# Tuning a nanobody against 5-aminolevulic acid synthase

The target is 5-aminolevulic acid synthase from Falsigemmobacter, possibly just one domain of it: MKPFVAALALGLMTLSPLQAQEVRGKTYRLGAQAVTVYDHAFLNAEEKATLDLVATNEQALALFVTKPGRYSAMAVSPDDGFIRGGQPVPSAIALSDLESRDAARAAVLKDCNAARKGKKDCLLVLEVAPSS

The starting nanobody is: QVQLQESGGGLVQAGGSLRLSCKASGISSSLALMTWYRQAPGKERELVALILDALGERTVDSVKGRFTISRDNVQNTVYLEMNNLKPEDTAVYYCNAAEYSSYPDYWGQGTQVTVSS

The predicted pose of the binder on its target:
Amino acid sequence: MKPFVAALALGLMTLSPLQAQEVRGKTYRLGAQAVTVYDHAFLNAEEKATLDLVATNEQALALFVTKPGRYSAMAVSPDDGFIRGGQPVPSAIALSDLESRDAARAAVLKDCNAARKGKKDCLLVLEVAPSS
Amino acid sequence: QVQLQESGGGLVQAGGSLRLSCKASGISSSLALMTWYRQAPGKERELVALILDALGERTVDSVKGRFTISRDNVQNTVYLEMNNLKPEDTAVYYCNAAEYSSYPDYWGQGTQVTVSS
Repeated sequence: MKPFVAALALGLMTLSPLQAQEVRGKTYRLGAQAVTVYDHAFLNAEEKATLDLVATNEQALALFVTKPGRYSAMAVSPDDGFIRGGQPVPSAIALSDLESRDAARAAVLKDCNAARKGKKDCLLVLEVAPSS
Repeated sequence: QVQLQESGGGLVQAGGSLRLSCKASGISSSLALMTWYRQAPGKERELVALILDALGERTVDSVKGRFTISRDNVQNTVYLEMNNLKPEDTAVYYCNAAEYSSYPDYWGQGTQVTVSS
């Protein structure tokens, strides 16, 4: 292919996380929490609106935060999503009150990947952490 | 404009059960977040339970195991099933809701729950 040289130059960057639907998180400060939303392209409008509500509404955030100083996360399979037909998708995993950011990430990714029906690895869609 | 109407309150003996309903009307999209609060005489309003669409639901520790929140998206109604009621559950119970595309909260007028000893 004539764009072969451009593909080689972009191959590391375009075939890496930026093109494989990895997105940078957007972080909101909400009360004593930092809430990070990953707005992946595979999310539908309802799913995106739900994550935005959690990140901007302290009452919705109370679903995840029961103890100060703890960490929460949510992981979703790109093939499954987390809302279908107005119903929760079982492979979407949210866990609250974990001891660290790394523990929360690892736990939700492990459980989501164990439950997913598709072949694509689960991705983080939401993280909650104490703000500084 | 969104309107919320609570019902199902009343007088009940300790140990008894009640089911509260909150029916929404005038909505332009699905309600994303529905929450029950209560306010006892001389106290501040406190969270009781919430349900956020397909993410899940939560009840506060003081009612965990006794109260259950649920919703019917076809009827745009949220329920609070209250079992093993205690005198300290006596309060006005309020429904609160938010739509996906709007962040203003909507409040119902409240329904009285009185638990006699």

The site is largely helical. It includes the target's hydrophobic L63, F64, M74, F82 and I83, along with polar T50 and Q59 and acidic E46. All three of the nanobody's binding loops, CDR1 to CDR3, reach it. Residues are numbered sequentially along each chain.

Every structure and every shift in binding here comes from computation, with nothing measured. Each variant is built on the best design so far, the baseline, and compared with it.

## CDR1 and the target helix

The first variant is A32->N + L33->E. The binder's A32 grazes target L53, while its L33 rests against target Q59 and A60. Predicted affinity falls sharply, and no reliable pose emerges. Burying a charge where leucine sat may be costly, though either mutation could be responsible.

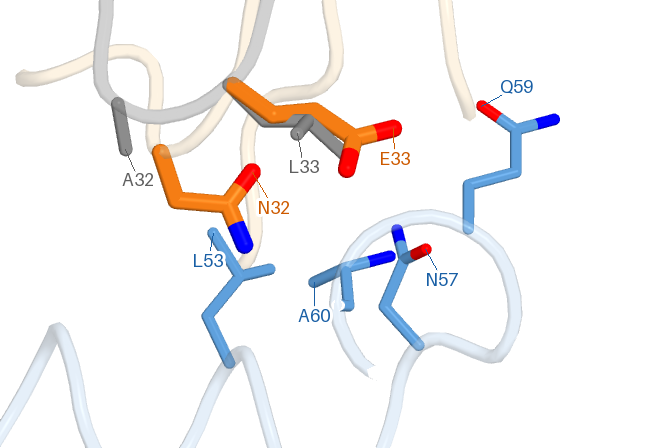
A32->N + L33->E overlaid on the baseline pose, with old side chains gray, new ones orange, and target L53, N57, Q59 and A60 blue. Each close-up shows one of several predicted models, with close polar atoms joined by dashes; some don't hold up in repeat predictions, and the text doesn't count them.

## CDR2 and the hydrophobic patch

A54->G removes a methyl group that sits against target I83. The variant scores above the starting design and becomes the baseline. Glycine only brushes target F82, I83, G86, Q87 and P88, so the benefit may come from extra room or backbone freedom beside this loop.

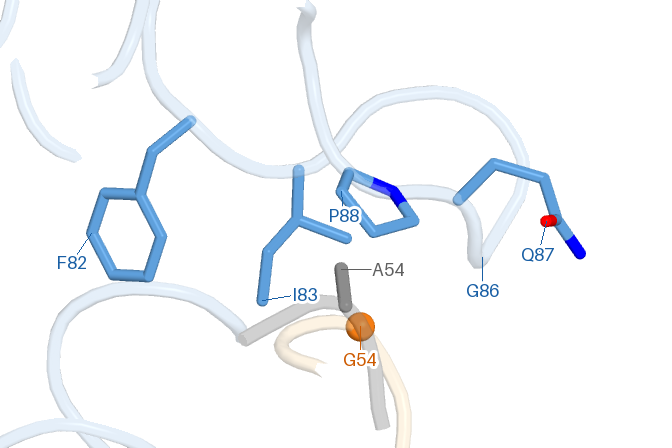
A54->G beside target F82, I83, G86, Q87 and P88.

G54->Y + R58->K replaces that glycine and an arginine that lies against target L63 and T66, hydrogen bonding to the backbone of A62 and V65. The modelled interaction gets weaker. Tyrosine meets target I83, G86 and Q87, while lysine keeps the arginine's packing without its hydrogen bonds. Those lost bonds, or the lost flexibility of glycine, could explain the drop.

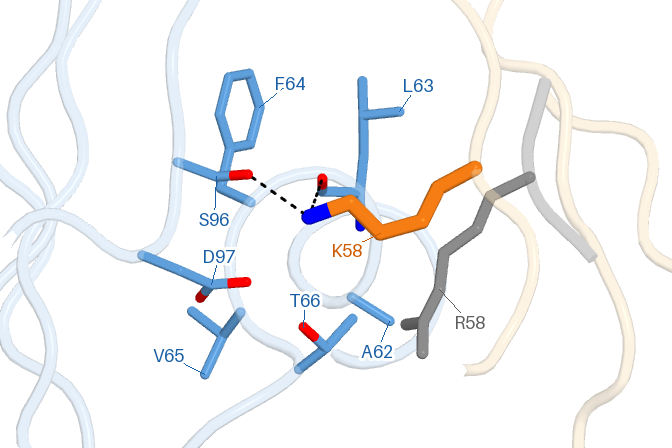
R58->K near target A62, L63, V65 and T66.

L55->V shortens a leucine nestled among target T50, L63, F64, M74 and F82. The mutation is predicted to be tolerated, with no real gain, so leucine stays. Valine retains close contact only with target L63, which suggests that some of leucine's reach is dispensable.

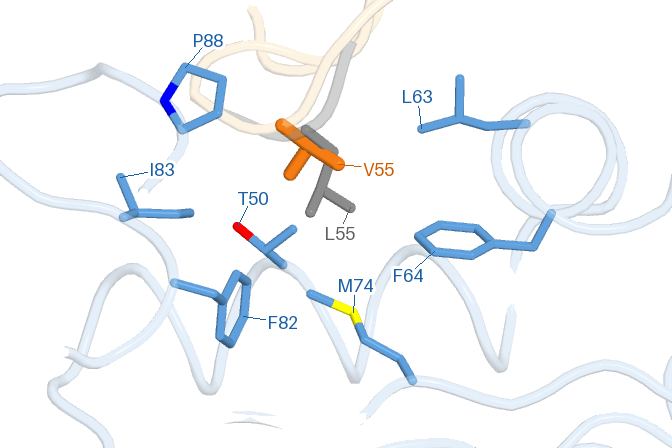
L55->V among target T50, L63, F64, M74 and F82.

In L50->F + G54->H, rings replace a leucine touching target A62 and L63 and the glycine skimming the loop around target I83. The result is a far poorer predicted binder that cannot be placed with confidence. Crowding at either position is a plausible cause.

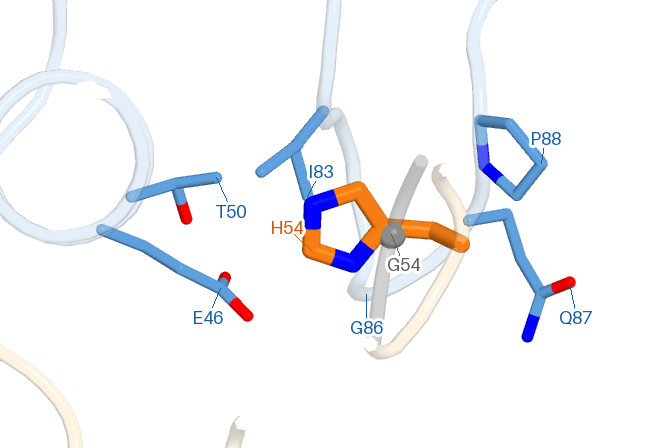
G54->H near target E46, T50, I83, G86, Q87 and P88.

L55->N + Y100->H changes the leucine in the hydrophobic patch and a CDR3 tyrosine that hydrogen bonds to target E46 and leans on A49 and T50. This variant scores far below the baseline, with no dependable pose. Polar asparagine may suit the greasy patch less well than valine does, but its effect cannot be separated from the histidine's.

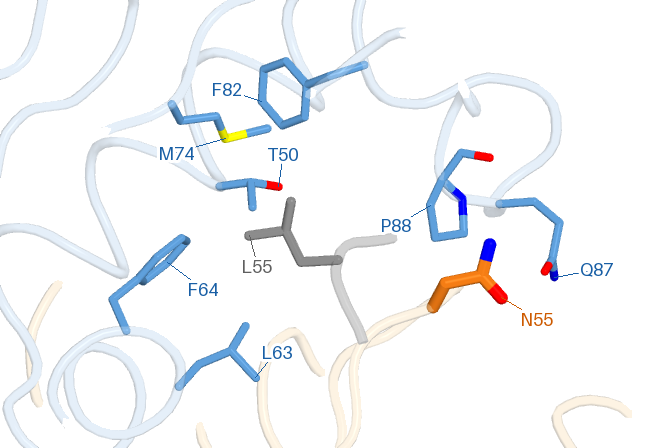
L55->N overlaid on the baseline pose, among target T50, L63, F64, M74 and F82.

## The edges of CDR2 and CDR3

R58->N + E99->D shortens both the arginine bonded to the backbone of target A62 and V65 and a glutamate that grazes target L53. Predicted affinity falls. Asparagine still bonds to target A62 and touches L63, but loses V65 and T66, while aspartate's contact resembles glutamate's. The shorter reach at binder position 58 seems the likelier cause.

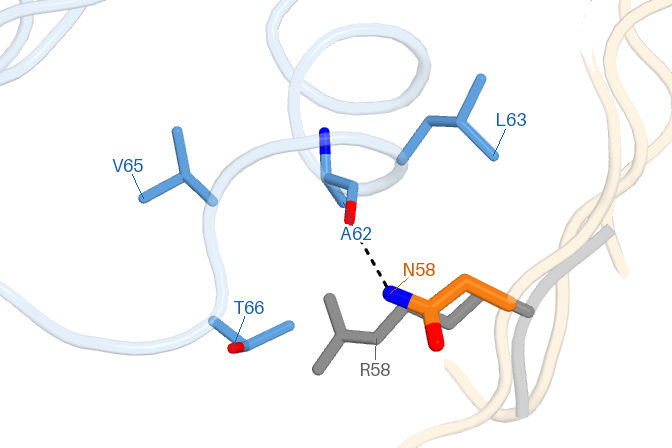
R58->N beside target A62, L63, V65 and T66.

E99->W + Y103->S alters residues in light contact with target L53 and T56, respectively. The pair is predicted to be severely damaging. Tryptophan still only skims target L53, and serine finds no steady partner. Elsewhere, binder L31 gains contact with target E46, but binder L50 loses target A62, and binder L55 loses target L63 and F82. The nanobody appears to shift at the expense of CDR2.

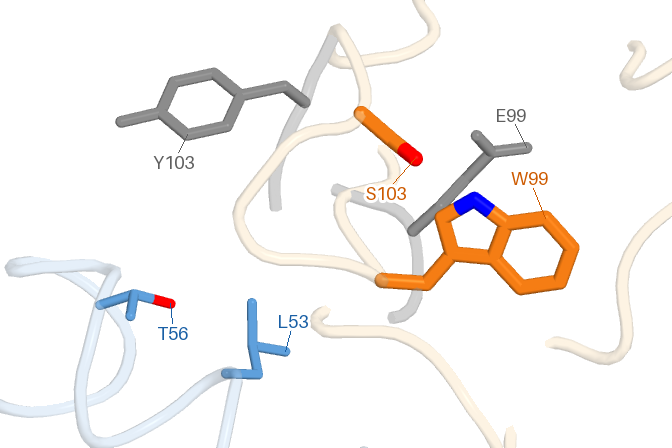
E99->W + Y103->S with target L53 and T56.

E57->N removes the charge from a binder residue that just reaches target L63. Predicted affinity is essentially unchanged, and the baseline stands. Asparagine makes the same faint contact, so this charge seems to matter little.

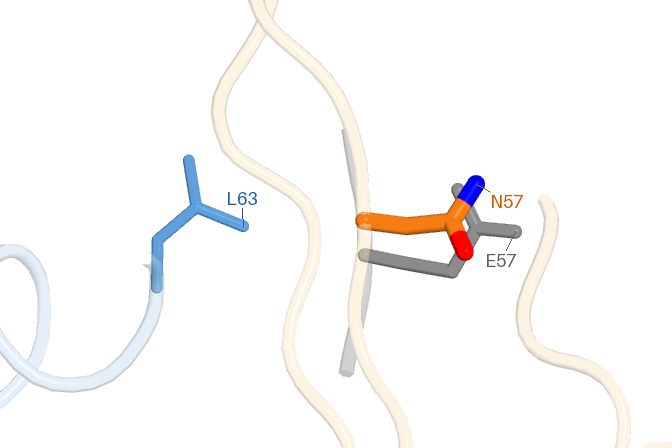
E57->N next to target L63.

## CDR3 along the helices

N96->D + Y100->N changes an asparagine lightly touching target Q59 and the tyrosine that meets target E46, A49 and T50. The modelled interaction gets much weaker. Aspartate gains a hydrogen bond to target Q59, while the new asparagine merely grazes target A49. The cost could lie in partly burying a charge, in the lost tyrosine contacts, or in the combination.

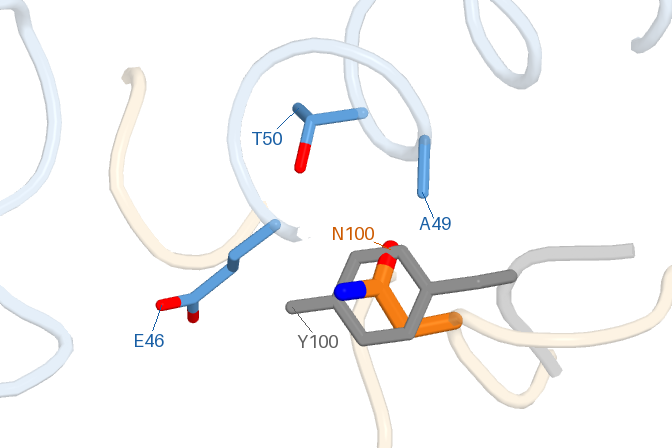
Y100->N facing target E46, A49 and T50.

D105->K reverses the charge of a residue that, in this baseline, only brushes target Q59. The variant is a poorer predicted binder. Lysine makes glancing contact with target N57 and Q59, both uncharged, so the contacts leave the result unexplained.

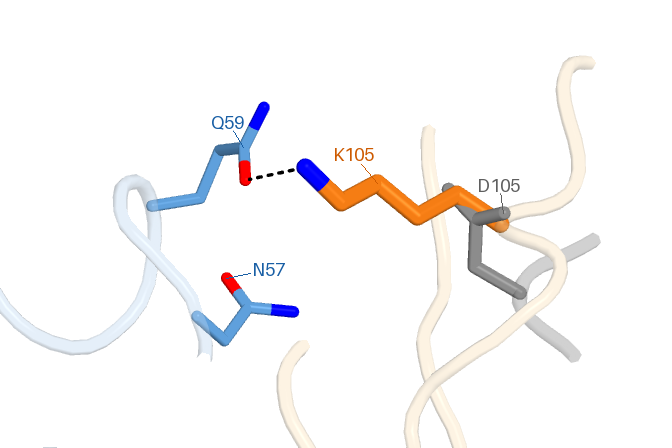
D105->K near target N57 and Q59.

A98->G + E99->Y replaces residues that skim target N57 and L53, respectively. It scores below the baseline. Glycine has no steady contact, and tyrosine engages no more than glutamate does. Either mutation might disturb the shape of CDR3.

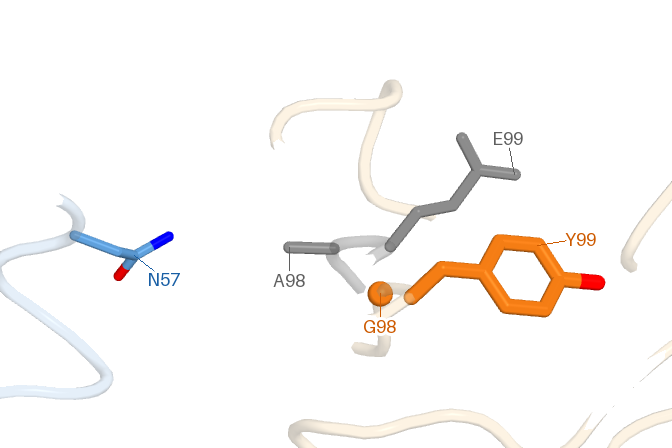
A98->G + E99->Y with target N57.

## CDR2 and CDR3 across the site

E57->D + A98->I shortens the glutamate grazing target L63 and enlarges the alanine grazing target N57. The pair is predicted to be advantageous, and both mutations join the baseline. Their own contacts remain light, with isoleucine reaching target L53, N57 and Q59. However, binder N96, Y100 and Y103 gain hydrogen bonds to target Q59, T50 and D52, respectively. Isoleucine may help settle CDR3, though neither mutation is tested alone.

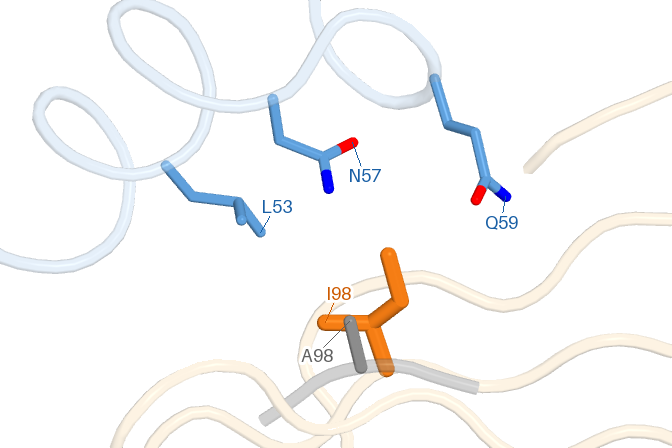
A98->I beside target L53, N57 and Q59.

L52->I + D53->L changes a leucine lying against target T50 and L63 and an aspartate close to the similarly charged target E46. Predicted affinity rises substantially, making this the new baseline. Isoleucine fits against target A60 and L63, and the new leucine against target I83 and Q87. Binder S30 gains a hydrogen bond to target E46, and binder R58 regains its bond to the backbone of target V65. Trading charge repulsion for hydrophobic contact probably helps, although the mutations share the credit.

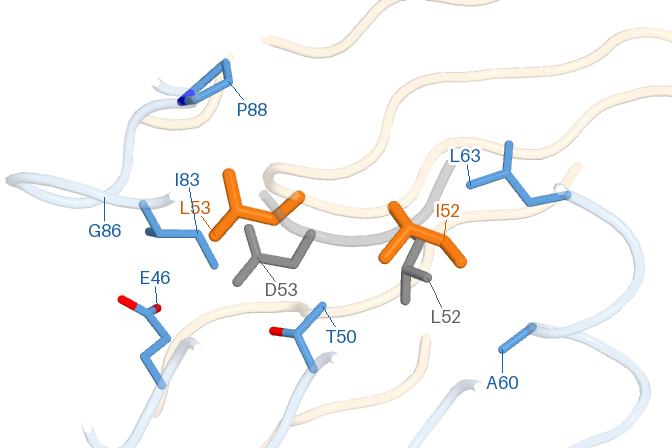
L52->I + D53->L among target E46, T50, A60, L63 and I83.

Y100->S removes a ring that now rests on target E46, A49 and T50 and hydrogen bonds to T50. The variant scores about level with the baseline, which keeps its tyrosine. Serine only brushes target E46 and A49, and binder N73 loses a hydrogen bond to the backbone of target G86. In this background, the tyrosine apparently matters less than its contacts imply, a reason not to blame it alone for the earlier paired losses.

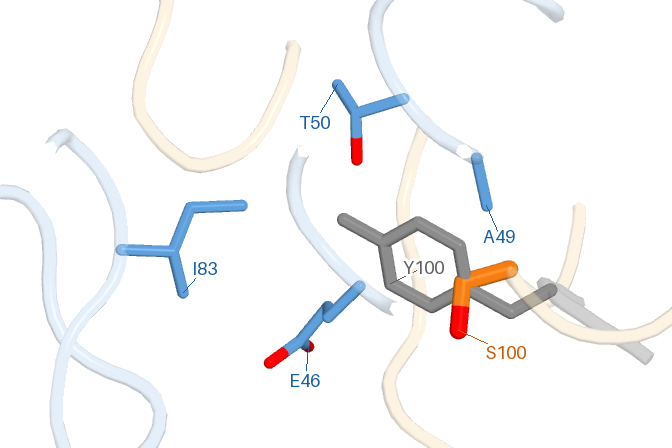
Y100->S near target E46, A49, T50 and I83.

## The whole interface

The best design carries L52->I + D53->L + A54->G + E57->D + A98->I. It is a far better predicted binder than the start, with a confidently modelled interface.

Its sequence is: QVQLQESGGGLVQAGGSLRLSCKASGISSSLALMTWYRQAPGKERELVALIILGLGDRTVDSVKGRFTISRDNVQNTVYLEMNNLKPEDTAVYYCNAIEYSSYPDYWGQGTQVTVSS

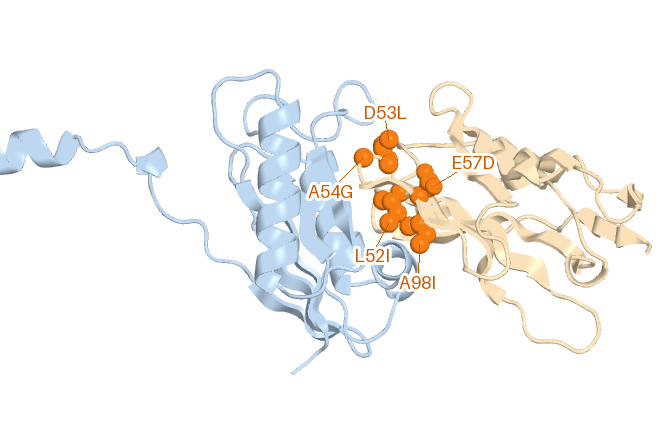
The final complex, with the target pale blue, the binder pale orange and the mutated side chains as orange spheres.

The predictions favor a hydrophobic CDR2. Binder L50, I52 and L55 gather around target L63, while binder L53 covers target I83. Valine is tolerated at binder position 55, glycine is preferred at 54, and arginine at 58 has the reach to bond with the target backbone.

Around that core, binder L33 and Y37 rest against target Q59, and polar side chains supply hydrogen bonds: binder T35 and N96 to target Q59, binder S30 to target E46, and binder Y103 to target D52. Isoleucine at binder position 98 is favored together with aspartate at 57, while position 100 accepts tyrosine or serine.

The predictions argue against lysine at binder position 105. Less certainly, because the evidence comes from paired mutations, they also discourage acidic residues at binder positions 33, 53 and 96, rings at 50, 54 and 99, and a polar side chain at 55.